Reading a Basic Groove and Its Proline Loop: Worked Problems in Minibinder Design

The target is an ASCH domain-containing protein from the Parcubacteria group, and its binding site poses a mixed chemical problem. Arg7, Arg9, Arg29, Lys34 and Arg52 make much of the surface positively charged, while the loop of Tyr95, Pro96 and Gly97, with Tyr98 beside it, offers rings and a greasy proline. Near Gln10, Gly49 and Asn50 the surface is polar, with exposed backbone. How can one small protein satisfy all three? Every structure and every effect on binding described here is computed by a prediction model, not measured in a laboratory.

Target sequence: MKNWTLRFRQVDKKNFEEVRSGLKSTETRAATIKYRPIEVGNTLTFVCGNDRIVKKITAKYHWPNIDAMVKEIPFKQIMPSVDSVEEMKKAYASYPGYTEKIKEYGLLGFKLEGI

The binder has 64 residues. In the starting model its first helix and the loop after it meet target Gln10 and Gly49, while acids on its third helix face target Arg7 and Lys34. All mutations below are in the binder, and each design is compared with the incumbent, the best design so far.

Starting binder sequence: QEETYEFDGVIFTIEELLKQYYPNVNDEKAIAQVKKKAKKYKGKLKSEDDKDELLDVYEEYVKQ

A model of the two together, with the target as the first chain:
């Protein structure tokens, strides 16, 4: 069973706690080549400072764009800290290079469950 | 003096990068391994993938 590590900056501990608590139940990435090998049954280890939590991937999605993603997955399961899909789109657009990468490759989603 | 790297308009040293993610950055051997790996980027990280590679190296060595 393969494990993958995803890291939060220490200043982003709130986002880590959203994963830990289960408020965020779907992890997403622009579908660049780094993330395409991640599959159902793999584990994701989320790290923030000295804190770690392991989640199991129970579903994998690939969407062409944000609109397709939020039609299938409620946006709160992806970004519980935003209050609308429009705020979510703004957040994605603020990440370096994400608008272009999403347009070119789409989005990967990974449904998370506690072990 | 110290080698610096640029990502998304922000300039930092390897130690500054590591301090964003880890509370106590004091393992000199692990830091040196990250600095060694980072040389291939020639002062510029082009994506989060590049940054993650460096953090992976740190985690590999700090756990030994």
């Amino acid at each position: 069973m393969k494990n993958w590590t995803l890291r939060f900056r220490q200043v982003d501990k709130k986002n880590f706690e959203e994963v830990r608590s289960g408020l965020k139940s779907t992890e997403t990435r622009a579908a660049t080549i780094k993330y395409r090998p991640i599959e159902v049954g793999n584990t994701l280890t989320f790290v923030c400072g000295n804190d770690r939590i392991v989640k199991k991937i129970t579903a994998k999605y690939h969407w062409p764009n944000i609109d397709a993603m939020v039609k299938e997955i409620p946006f709160k399961q992806i970004m519980p800290s935003v209050d609308s899909v429009e705020e979510m789109k703004k957040a994605y657009a603020s990440y370096p290079g994400y608008t272009e990468k999403i347009k070119e490759y789409g989005l990967l989603g990974f449904k998370l469950e506690g072990i | 003096q110290e080698e610096t790297y640029e990502f998304d308009g922000v300039i930092f040293t390897i130690e500054e990068l590591l301090k964003q993610y880890y509370p106590n950055v004091n393992d000199e051997k692990a830091i040196a391994q990250v600095k060694k790996k980072a040389k291939k980027y020639k002062g510029k990280l082009k994506s989060e993938d590049d940054k993650d590679e460096l953090l992976d190296v740190y985690e590999e060595y700090v756990k030994q």

1. Problem: Gln20 lies on the binder's first helix, where its backbone hydrogen-bonds with the backbone of target Gln10. What does p.Gln20Tyr do, putting a large ring here? Solution: The design is inferior by the score, and the start remains the incumbent. Tyr20 keeps the backbone bond, but its ring gains no listed contact, and binder Pro23 no longer packs on target Gln10. The added bulk probably buys nothing here.

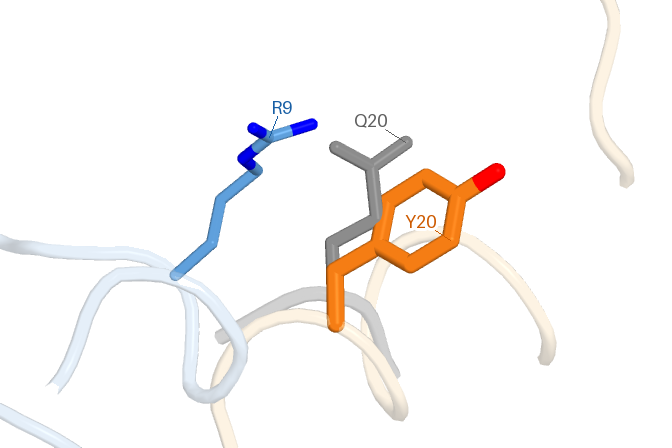
Close-up of p.Gln20Tyr near target Arg9, with the old side chain gray, the new one orange and the target's residues blue. Each close-up shows one of several predicted models, with close polar atoms joined by dashes; the discussion ignores those that don't recur across predictions.

2. Problem: The next design pairs p.Gln20Tyr with p.Asp49Glu. Asp49, on the third helix, packs on target Lys34 and forms a salt bridge with it. Can a longer acid do the same job? Solution: This design is a poorer predicted binder than the incumbent. Glu49 still packs on Lys34, but the salt bridge is gone, which may add to the cost. The pair cannot say how much each mutation contributes.

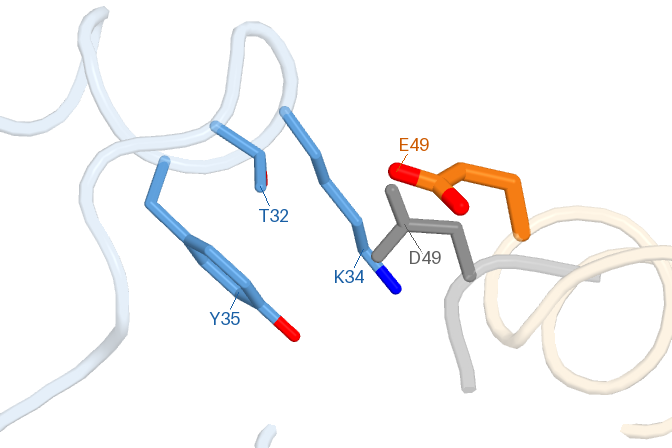
Close-up of p.Asp49Glu with target Thr32, Lys34 and Tyr35.

3. Problem: Now p.Asp49Glu is joined by p.Glu48Tyr, with Gln20 left alone. Glu48, also on the third helix, makes only slight contact with target Lys34, while Asp49 has its salt bridge there. Is an aromatic neighbor useful? Solution: The design comes out ahead in the prediction and becomes the incumbent. Tyr48 packs on target Tyr95 and Pro96, and Glu49 hydrogen-bonds to Thr32, packs on Lys34 and pairs with Lys101. A ring suits a proline and tyrosine surface, though the two mutations are not separated.

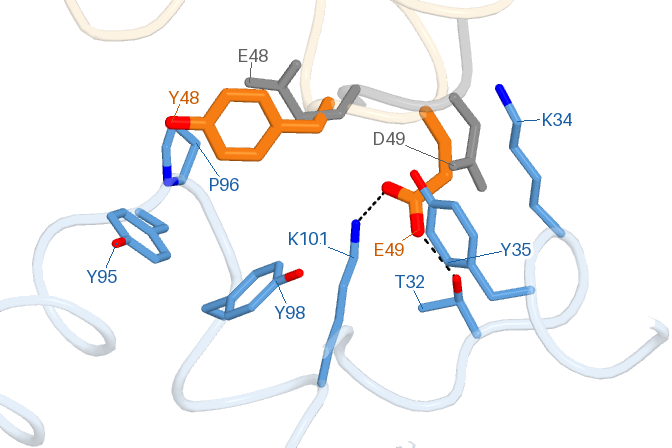
Close-up of p.Glu48Tyr and p.Asp49Glu with target Thr32, Lys34, Tyr35, Tyr95, Pro96, Tyr98 and Lys101.

4. Problem: Farther along the third helix, Asp56 and Glu59 each form a salt bridge with target Arg7. What follows from p.Asp56Glu with p.Glu59Phe, which keeps one acid and replaces the other with a ring? Solution: Computed binding goes down, so the incumbent stays. Glu56 keeps its salt bridge, and Phe59 packs on target Thr5, Val47 and Arg52. Losing a negative charge beside arginines may outweigh that new packing, but the pair leaves the blame shared.

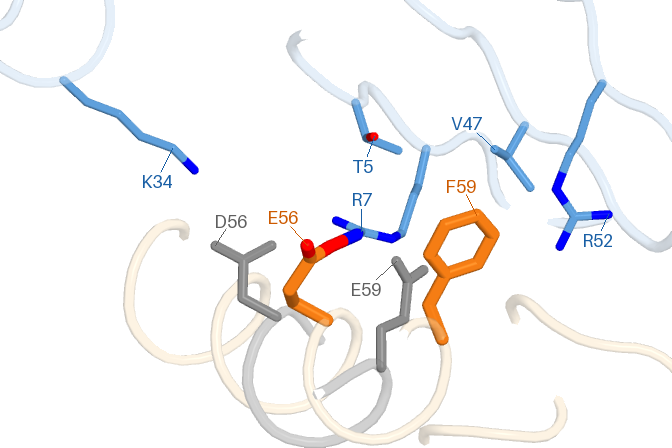
Close-up of p.Asp56Glu and p.Glu59Phe with target Thr5, Arg7, Lys34, Val47 and Arg52.

5. Problem: Asp8 sits in a binder loop and packs on target Pro96. Does p.Asp8Tyr make more of that spot? Solution: The mutation is predicted to be helpful, and this design is the new incumbent. Tyr8 packs on both Pro96 and Gly97. Nearby, the side chain of Tyr48 now hydrogen-bonds to the backbone of Pro96 and packs on Tyr98. A broad ring likely covers this uncharged loop better than a small acid.

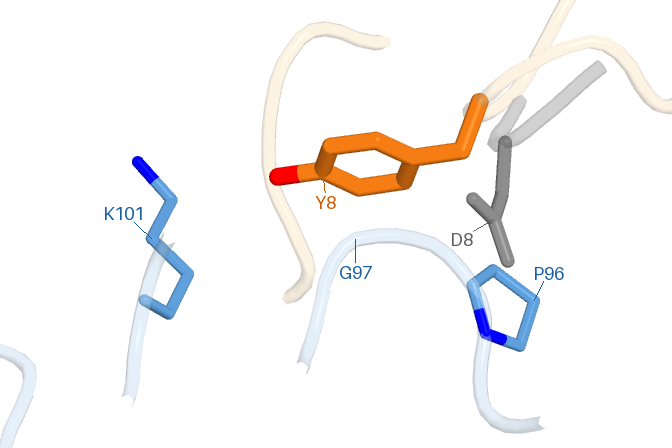
Close-up of p.Asp8Tyr with target Pro96, Gly97 and Lys101, the old binder laid onto the new pose.

6. Problem: Phe7, on the binder's first strand, packs on target Pro96, and Pro23, in the loop after the first helix, packs on target Gly49 and Asn50. What happens with p.Phe7Tyr and p.Pro23Lys together? Solution: The design falls far behind in the prediction, and the incumbent holds. Tyr7 still packs on Pro96, but Lys23 only grazes Gln10 and Asn50, and binder Tyr48 loses its contacts with Pro96. Weakened packing at both ends is a plausible cause, with neither mutation singled out.

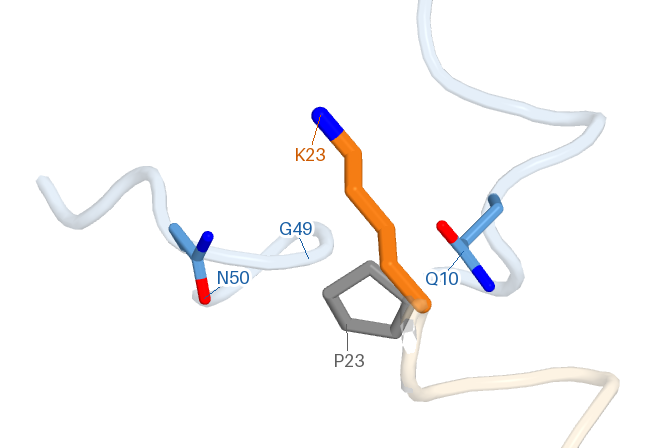
Close-up of p.Pro23Lys with target Gln10, Gly49 and Asn50.

7. Problem: Suppose p.Pro23Lys is combined with p.Gln20Tyr instead. In the incumbent, Gln20 packs on target Arg9 besides its backbone bond with Gln10, and Pro23 packs on Gly49 and Asn50. Do the two work together? Solution: They are predicted to be very harmful, and the incumbent is unchanged. Tyr20 keeps only the backbone bond, while Lys23 sits close to target Lys13, where like charges should repel. New bonds from binder Tyr21, Tyr22 and Glu59 do not rescue the prediction.

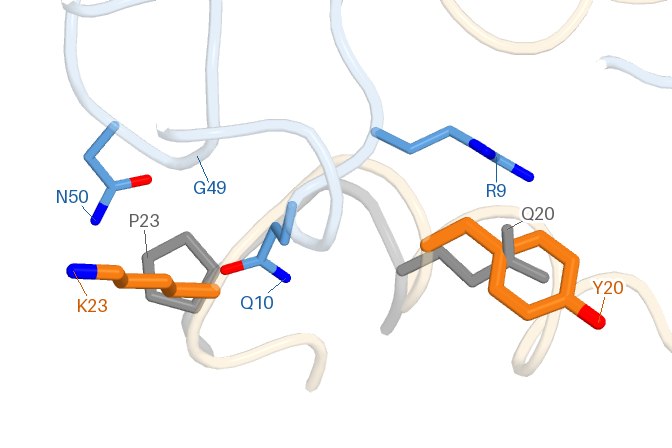
Close-up of p.Gln20Tyr and p.Pro23Lys with target Arg9, Gln10, Gly49 and Asn50.

8. Problem: Tyr21, on the first helix, packs on target Arg7, Phe8 and Arg9. Would a larger aromatic serve better, in a design carrying p.Tyr21Trp and p.Gln20Tyr? Solution: This is a much poorer predicted binder, and the incumbent stands. The model no longer settles on a reliable placement for either residue, so there are no new contacts to interpret. Too much bulk side by side is one possible reason.

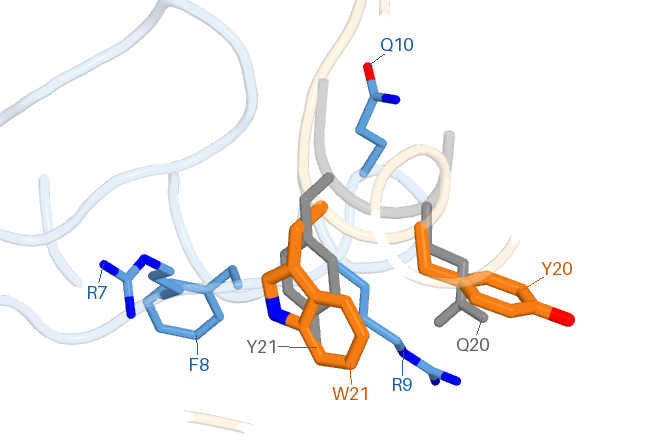
Close-up of p.Gln20Tyr and p.Tyr21Trp with target Arg7, Phe8, Arg9 and Gln10.

9. Problem: Two rings meet the target's proline loop: Phe7 packs on Pro96, and Tyr48 packs on Pro96 and Tyr98 and hydrogen-bonds to the Pro96 backbone. Are rings needed, or will p.Phe7Ile and p.Tyr48Gln do? Solution: By the score, the design is far inferior, and the incumbent remains. Neither Ile7 nor Gln48 keeps a stable contact with the target. Losing both aromatic surfaces probably matters, though their shares are unknown.

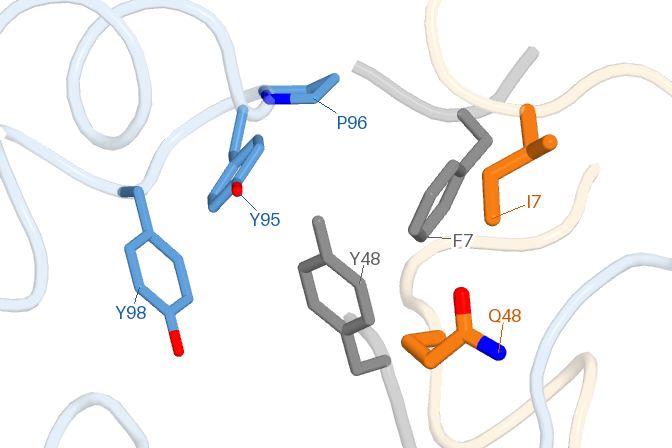
Close-up of p.Phe7Ile and p.Tyr48Gln with target Tyr95, Pro96 and Tyr98.

10. Problem: One design combines p.Tyr8Asp, which restores the original acid in place of a ring on Pro96 and Gly97, with p.Tyr21Phe, which removes only a hydroxyl from the ring on Arg7, Phe8 and Arg9. How much does this change? Solution: Computed binding drops steeply, and the incumbent stays. Asp8 touches only Pro96, and Tyr48 loses contacts with the same loop. Phe21 keeps all its packing, so the contacts do not show what its missing hydroxyl costs, if anything.

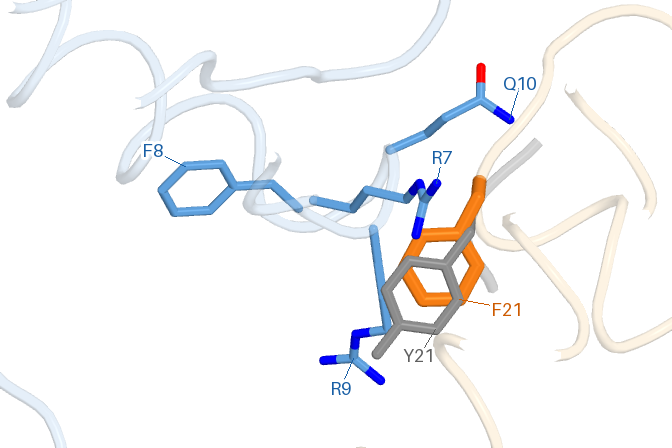
Close-up of p.Tyr21Phe with target Arg7, Phe8, Arg9 and Gln10.

11. Problem: What does p.Gln20Tyr do alone in the current incumbent, where Gln20 packs on target Arg9 and shares a backbone bond with Gln10? Solution: It is predicted to be harmful, and the incumbent is kept. The backbone bond survives, but the packing on Arg9 does not, and a new hydrogen bond from binder Tyr22 to Arg7 is not enough. As before, the larger ring finds no contact of its own.

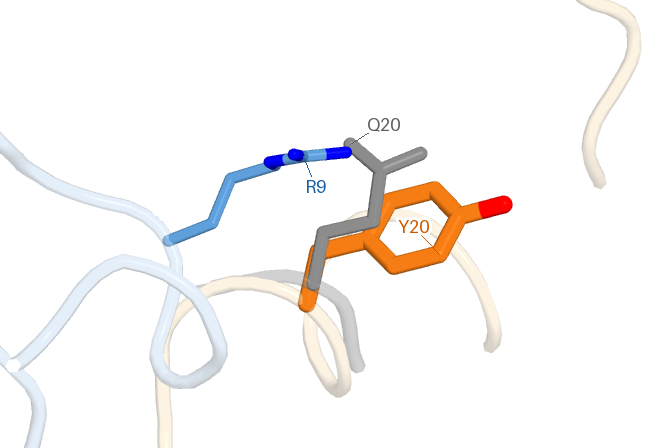
Close-up of p.Gln20Tyr with target Arg9.

12. Problem: And p.Pro23Lys alone, replacing a proline that packs on target Gly49 and Asn50? Solution: The design comes out behind in the prediction, leaving the incumbent in place. Lys23 makes only faint contact with Gln10 and Asn50. The lost packing is the likely cost.

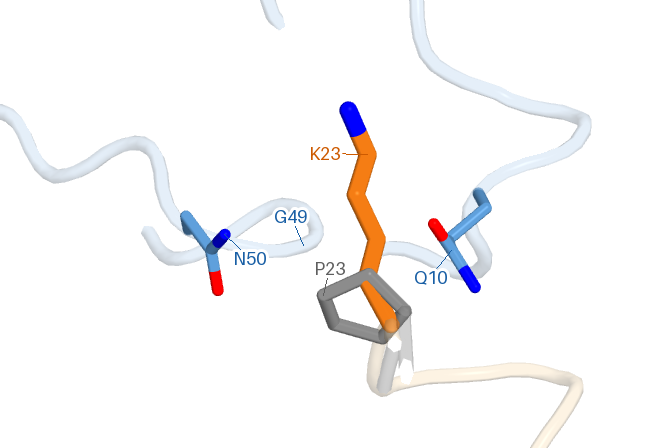
Close-up of p.Pro23Lys with target Gln10, Gly49 and Asn50.

13. Problem: Glu49 hydrogen-bonds to target Thr32 and to the backbone of Lys34, and packs on Lys34. Glu59 pairs with Arg7. Can p.Glu49Ala and p.Glu59Leu do without these acids? Solution: The design is a far poorer predicted binder, and the incumbent stays. Ala49 and Leu59 scarcely meet Lys34 and Arg7. Removing two negative charges from a basic surface plausibly hurts, but the pair does not divide the loss.

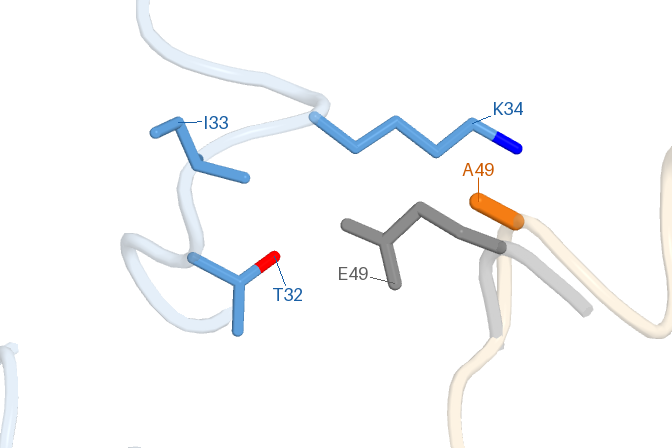
Close-up of p.Glu49Ala with target Thr32, Ile33 and Lys34.

14. Problem: Now p.Pro23Lys returns alongside p.Glu49Asp, which shortens the acid that contacts Thr32 and Lys34. Pro23 packs on Gly49 and Asn50 as before. What should the pair do? Solution: It is far superior by the score and becomes the incumbent. Lys23 now packs on Gly49 and Asn50, and Asp49 keeps all of Glu49's contacts. Binder Tyr21 gains a backbone bond with Gly49, and Tyr22 reaches Arg7 and Val47. Those gains may help, but the contacts do not fully explain so large a jump, and p.Glu49Asp is never tested alone.

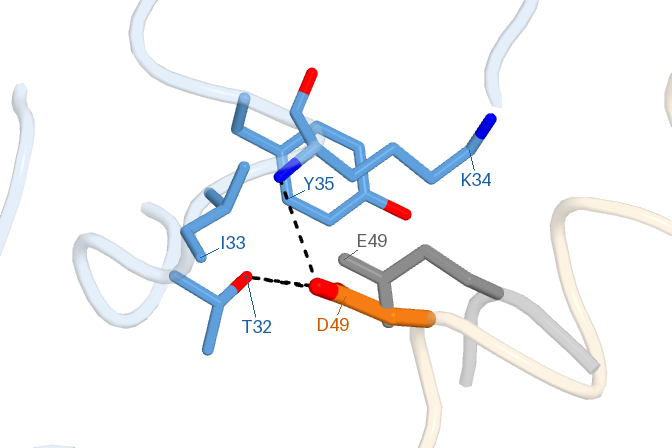
Close-up of p.Glu49Asp with target Thr32, Ile33, Lys34 and Tyr35.

15. Problem: Asp52, on the third helix, forms a salt bridge with target Arg29, hydrogen-bonds to Tyr35 and packs on Lys34. Is greasy p.Asp52Met an acceptable substitute? Solution: No gain appears: the mutation is predicted to be harmful, and the incumbent stays. Met52 keeps only the packing on Lys34. Binder Tyr48 turns to hydrogen-bond with Arg29 and gives up its packing on Tyr95, Pro96 and Tyr98. An uncharged side chain cannot replace the lost salt bridge.

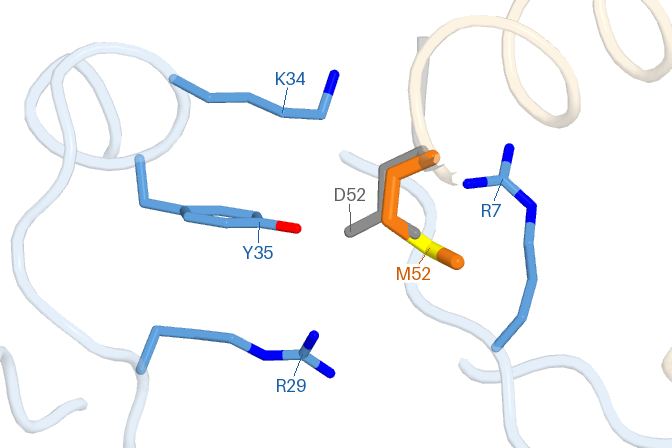
Close-up of p.Asp52Met with target Arg7, Arg29, Lys34 and Tyr35.

16. Problem: Finally, p.Tyr21Asn replaces the ring on Arg7, Phe8 and Arg9, a residue whose backbone also bonds with that of Gly49. Can a small polar side chain hold this place? Solution: Computed binding goes down severely, and the incumbent is retained. The model finds no dependable position for Asn21. Loss of the ring's broad contact surface is the likely reason.

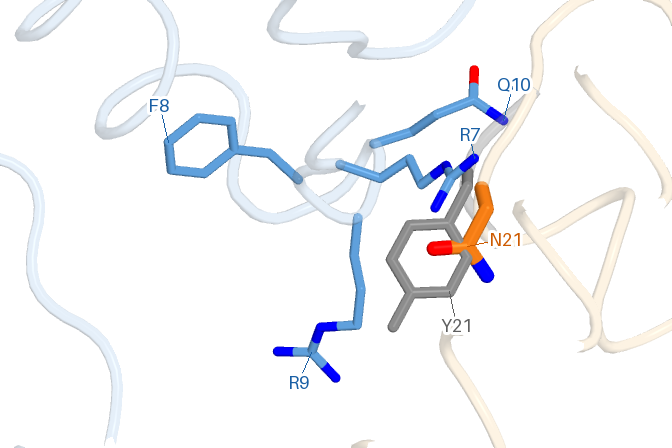
Close-up of p.Tyr21Asn with target Arg7, Phe8, Arg9 and Gln10, the variant laid onto the earlier design's pose.

The best design overall is therefore the one from problem 14, predicted to bind far better than the start. It differs from the start by p.Asp8Tyr, p.Pro23Lys and p.Glu48Tyr, with position 49 back to its original Asp.

Final binder sequence: QEETYEFYGVIFTIEELLKQYYKNVNDEKAIAQVKKKAKKYKGKLKSYDDKDELLDVYEEYVKQ

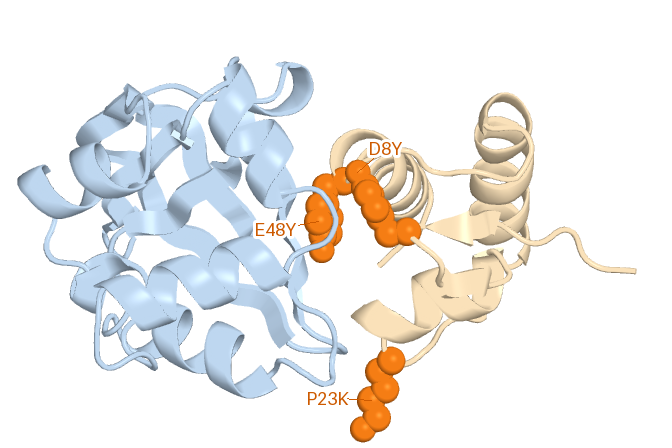
The whole final complex, target pale blue and binder pale orange, with the side chains that differ from the start as orange spheres.

What does this target want from a binder? On its proline loop, the predictions favor aromatic side chains: Tyr at binder position 8, supported by a single mutation, and Phe7 and Tyr48, supported only by paired changes. Against the basic surface they favor acids. Asp52 has the clearest support; position 49 accepts Asp or Glu, while Ala fails in a pair. Acids at 56 and 59 look worth keeping, though this too rests on pairs. On the first helix, Tyr21 appears central: Asn alone is predicted to be very harmful, and Trp and Phe appear only in losing pairs. Gln20 is best left as it is, since Tyr loses there every time, alone or paired. Position 23 depends on context: Lys loses to Pro until it arrives with Asp49. The predictions therefore advise against stripping acids from the basic surface, taking rings off the proline loop, or adding bulk at position 20.